Interviewer: A leucine juts from a helix beside an open strand edge on our target, a helix-turn-helix domain-containing protein.

The target sequence is: MEDWVVRIVFPSTPDALRASKARNDRLALDWKFVERRTGATLVATQTLRRRTASSALAKAARMVEWIQRVAEAEIDPISVSVHPDGTPEQVPELVTLAEIAVQLGVSRQRVQQLSKQTWFPPPVARTKSGPIYTLADAMQLQRVRETKKGNSYGRQSAD

The starting minibinder is: MYRLRVRTRRGHEIEITGTPDPDRPDVLVGIAEFYRDARDPSRARIFLAFIFPDGSISLLRIDR

How do they meet?

Designer: The binder's fifth strand pairs with the target's I78, V80 and V82, while its sheet covers the helix bearing that leucine, L57. Every structure and outcome here is a model's prediction, plausible but untested by experiment.

Interviewer: The first round substitutes I57V in the binder. I57 touches target A53, L57 and V82. Does the variant bind more tightly?

Designer: No, predicted binding is essentially unchanged, so the start remains the parent, our best design so far. Valine loses A53 but keeps the other contacts and the backbone bond to V82, which apparently suffices.

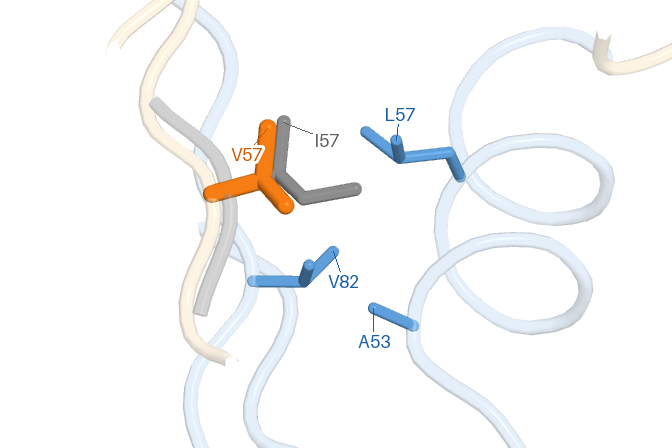
I57V near target A53, L57 and V82, with the old side chain gray, the new one orange and target residues blue. Dashes in these pictures mark polar contacts in a single prediction; the discussion ignores those that don't recur across predictions.

Interviewer: Next come I16P, R45K, F50H and L59A. I16 grazes target L57, R45 pairs with D76, F50 covers P92, L94 and T134, and L59 meets L57 and V80. Improvement or regression?

Designer: A predicted regression, with a shifted pose. K45 still pairs with target acids, but H50 loses target L94 and A59 keeps only its backbone bond. Lost hydrophobic packing may be responsible, or proline distorting the second strand.

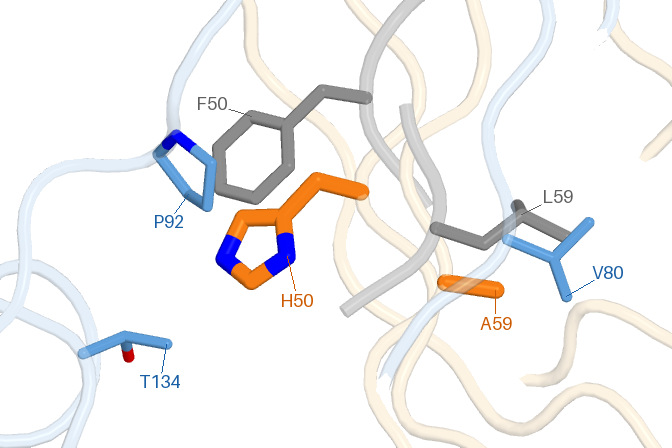
F50H and L59A near target V80, P92 and T134, with the old binder laid onto the new pose.

Interviewer: How does G55W alter the interaction? G55 only brushes target W4 and A53.

Designer: The modelled interaction is unaltered. Tryptophan also just skims them, so its bulk probably buries little.

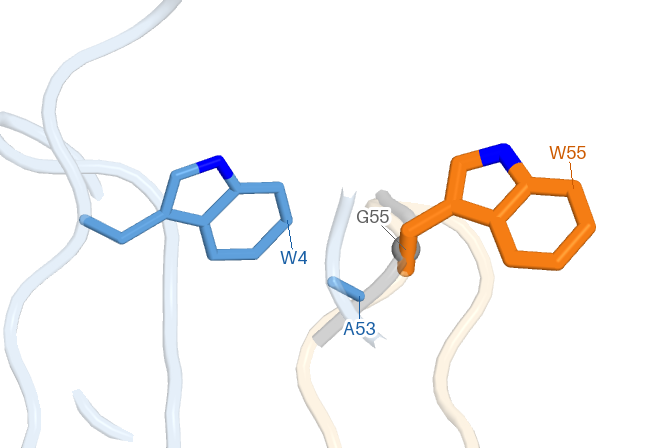
G55W near target W4 and A53.

Interviewer: I only have budget for gains. L60 rests on target P92 and L94. Does L60V qualify?

Designer: It doesn't; predicted binding is flat. Valine keeps L94 and loses P92, suggesting some slack here.

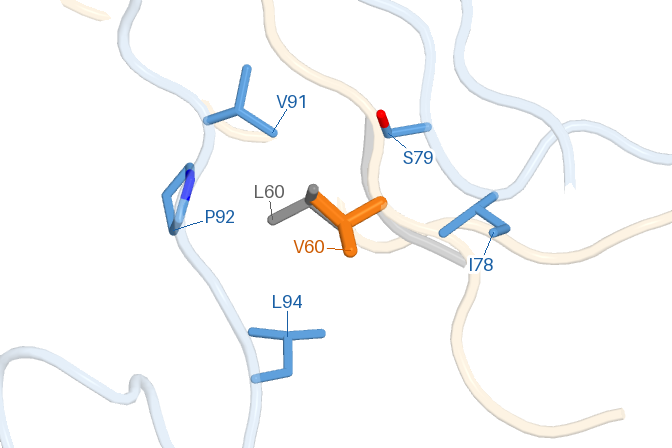
L60V near target I78, S79, V91, P92 and L94.

Interviewer: Take R24D, F34M, Y35Q and F50K. R24 pairs with target D137, F34 sits on A61 and V64, Y35 has no steady partner, and F50 covers the P92 patch. Tighter?

Designer: No, computed binding is weaker. D24 and K50 make no lasting contact, and M34 keeps only target A61. An acid cannot replace arginine opposite D137, and lysine is a poor match for a greasy patch, but their effects can't be separated.

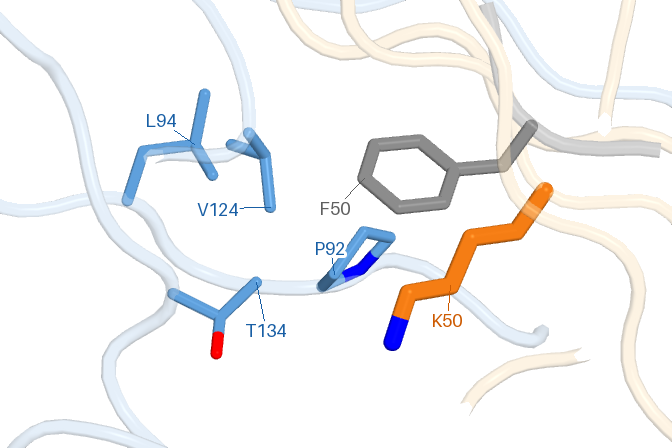
F50K near target P92, L94, V124 and T134.

Interviewer: H12 hydrogen-bonds to target E65. Is H12A a step forward or back?

Designer: A predicted step forward, and it becomes the parent. Alanine lies against E65. Perhaps the smaller side chain lets the strand settle against the helix, which would outweigh an exposed hydrogen bond that competes with water.

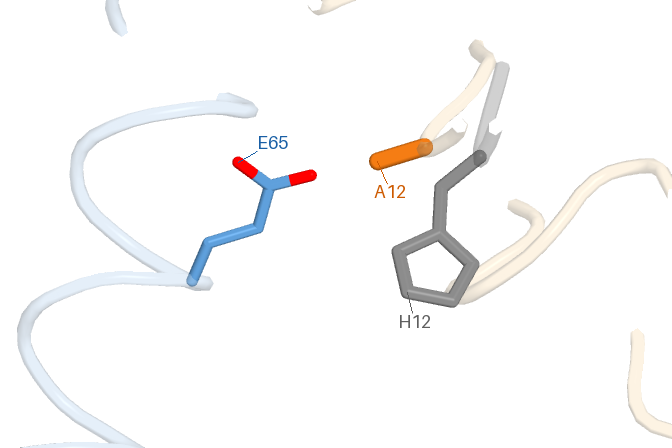
H12A near target E65.

Interviewer: What do T19E, F52Y and L60I do to the interaction? T19 has no steady partner, F52 meets target Q90 and P92, and L60 now touches V91, P92 and L94.

Designer: They are predicted to enhance it, and all carry forward. E19 stays unengaged, Y52 keeps Q90 only, I60 keeps leucine's partners, and binder S58 gains target V91. Isoleucine's preference for strands may help, but the contacts don't clearly explain the gain.

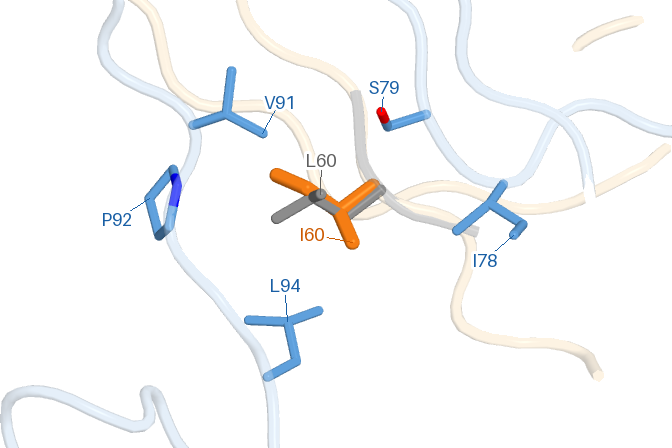
L60I near target I78, S79, V91, P92 and L94.

Interviewer: Do R10K, R43E, S56T and S58F earn my budget? R10 lies against target R69, R43 pairs with E74, S56 touches H83, and S58 meets V91 and bonds to Q90's backbone.

Designer: They don't; predicted binding goes down. K10 still faces a like charge, and E43 turns a salt bridge into likely repulsion. T56 adds target Q90, while F58 reaches S81 and P92 but loses the hydrogen bond. The extra packing seems not to compensate.

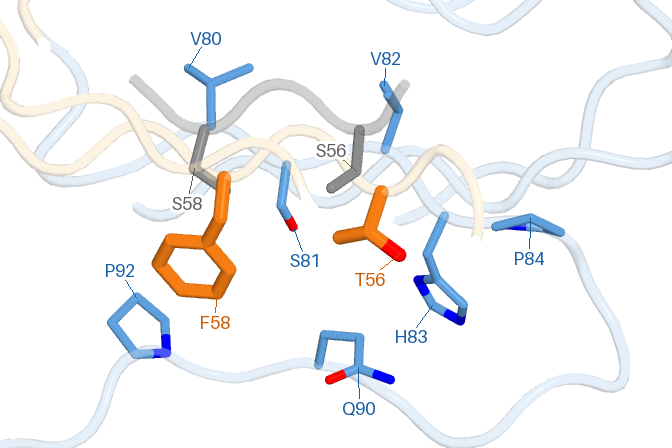
S58F and S56T near target V80, S81, V82, H83, P84, Q90 and P92.

Interviewer: Now I14V, V29L, S56H and I57K. I14 covers target L57 and A61, V29 grazes V124, S56 touches H83, and I57 meets A53 and V82. Any tighter?

Designer: No, predicted binding is far weaker. L29 and H56 add contacts, but V14 withdraws from the helix, and K57 stops packing against target V82. A charge in this hydrophobic seam is a plausible culprit, though not an isolated one.

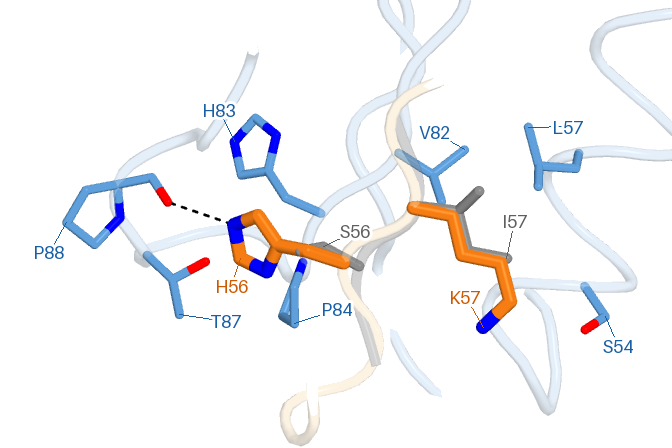
S56H and I57K near target S54, L57, V82, H83, P84, T87 and P88.

Interviewer: Consider A12P, D54G, S56R and I60L. A12 here bonds to target E65 through its backbone, D54 skims P84, T87 and Q90, S56 touches H83, and I60 covers V91, P92 and L94. Improvement or regression?

Designer: A large predicted regression. R56 bonds to target H83, but G54 hardly engages and L60 keeps only L94. P12 and binder T8 both lack the parent's hydrogen bonds to target E65. Proline has no backbone NH to donate, which may contribute.

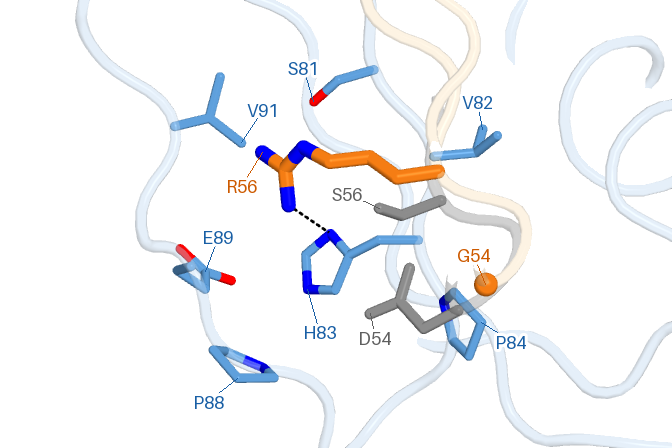
S56R and D54G near target S81, V82, H83, P84, P88, E89 and V91.

Interviewer: How do R24V, F47Q and I57W change things? R24 has no steady contact in this parent, F47 brushes target P77, I78 and S79, and I57 meets A53 and V82.

Designer: The predicted interaction is greatly diminished. No reliable bound arrangement emerges, so there are no new contacts to read. Tryptophan may be too large for the seam, but that is a guess.

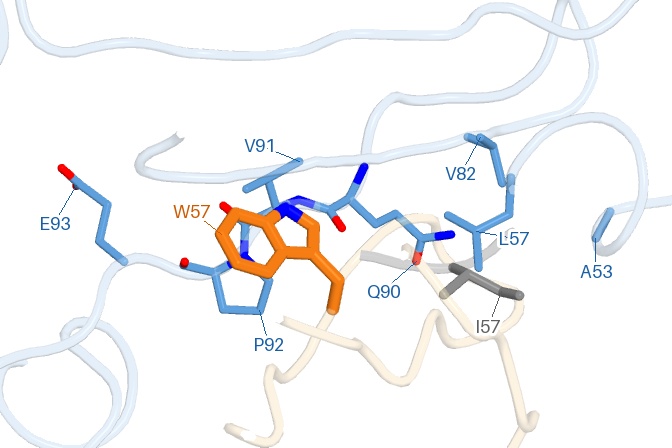
I57W near target A53, L57, V82, Q90, V91, P92 and E93, with the variant laid onto the earlier design's pose.

Interviewer: Are E15A, D23S, E33R and S58A worth funding? E15 and E33 lack steady partners, D23 grazes target P122, and S58 meets Q90's backbone and V91.

Designer: They are; predicted binding goes up, giving a new parent. Binder A58 keeps target V91, and Y52 now bonds to Q90's backbone in serine's stead. The other substitutions hardly touch the target, though shedding negative charge might suit this acid-rich site. None can be credited alone.

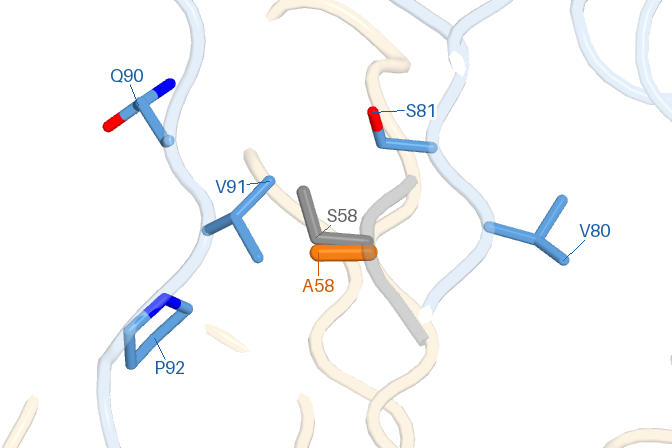
S58A near target V80, S81, Q90, V91 and P92.

Interviewer: Then R10K, F50E, D54N and L59F. R10 touches target E65 and R69, F50 rests on P92, D54 skims W4 and the Q90 loop, and L59 meets V80. Does binding tighten?

Designer: No, it is predicted to weaken. N54 bonds to target T87 and F59 reaches L57, but K10 loses its packing and E50 puts a charge on P92. Binder R24 also loses the links to target T134 and D137 that it has in this parent. Any of these could contribute.

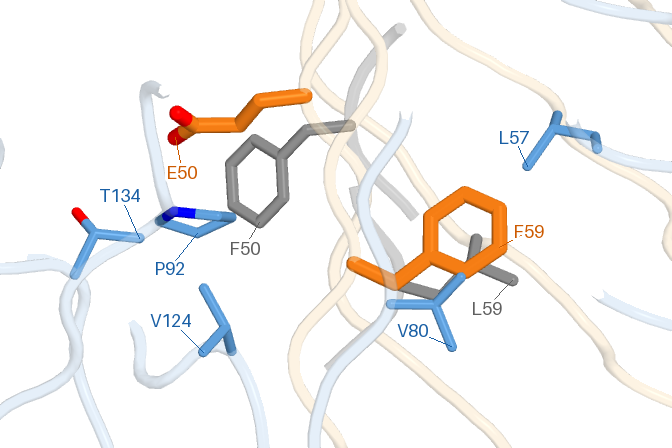
L59F and F50E near target L57, V80, P92, V124 and T134.

Interviewer: I57V comes up on this parent, where I57 packs against target V82 and bonds to its backbone. Better or worse?

Designer: Neither; it is predicted to perform on par. Valine keeps both and touches target L57, which binder I14 releases. Either branched hydrophobic residue seems to fit.

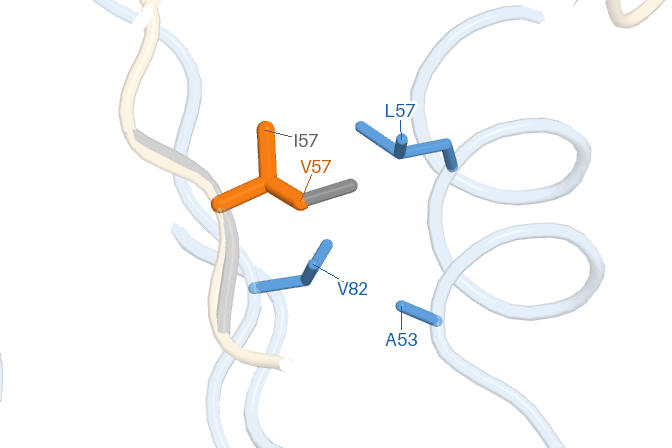
I57V near target A53, L57 and V82.

Interviewer: F34 lies on target A61 and V64. What does F34N do?

Designer: It sharply diminishes the modelled interaction. Asparagine makes no steady contact, binder I14 loses target A61, and A12 loses E65. With just one substitution, the loss traces to this position. The ring probably anchors the sheet against the helix.

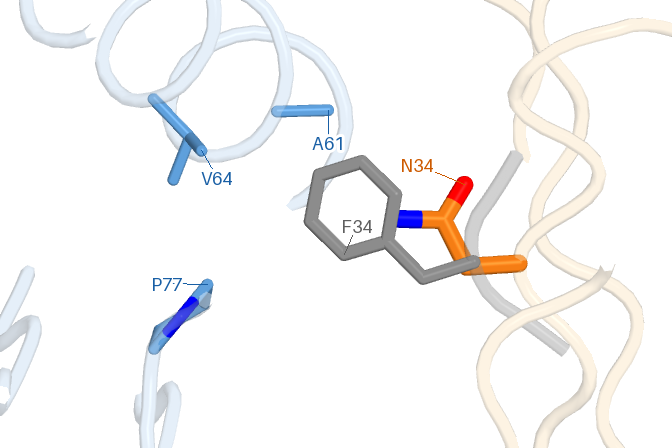
F34N near target A61, V64 and P77.

Interviewer: S56 touches target H83. Does S56Q make my budget?

Designer: It doesn't; computed binding is flat. Glutamine adds target E89 and Q90 and bonds to the backbone of P88 and Q90. These polar contacts may merely replace ones with water.

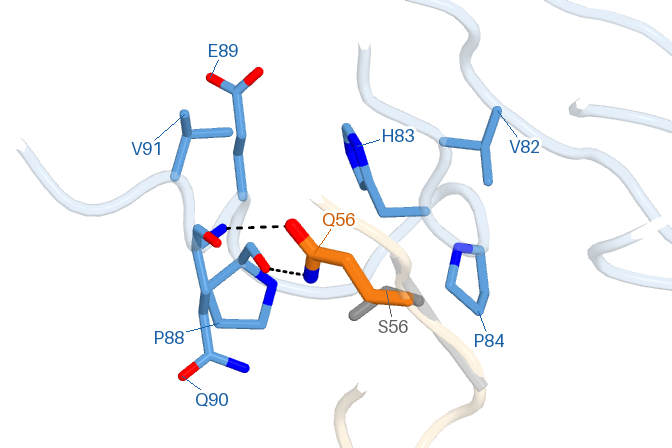
S56Q near target V82, H83, P84, P88, E89, Q90 and V91.

Interviewer: Which design is best overall?

Designer: The one carrying H12A, E15A, T19E, D23S, E33R, F52Y, S58A and L60I. It is predicted to bind far better than the start, with a confidently modelled interface.

Its sequence is: MYRLRVRTRRGAEIAITGEPDPSRPDVLVGIARFYRDARDPSRARIFLAFIYPDGSIALIRIDR

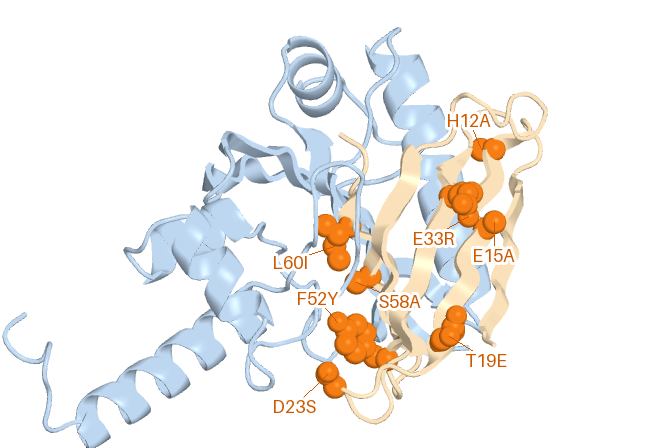
The whole final complex, with the target pale blue, the binder pale orange and side chains that differ from the start as orange spheres.

Interviewer: So what does this target want?

Designer: The predictions favor backbone pairing from binder positions 57, 59 and 61 to target V82, V80 and I78, with isoleucine or valine at 57 and leucine retained at 59. Over the target helix they favor hydrophobic cover from V6, I14 and especially F34, with a small alanine at 12 facing target E65. Binder L48, F50 and I60 cover the target's P92 and L94 patch, while arginines meet its acidic E74, D76 and D137.

The clearest thing to avoid is trading binder F34 for a small polar residue. Combined substitutions also caution against polar or charged residues at 50, lysine or tryptophan at 57, proline in the second strand, and acids facing target acids. Extra bulk at 55 or extra hydrogen bonds from 56 bring no predicted gain alone.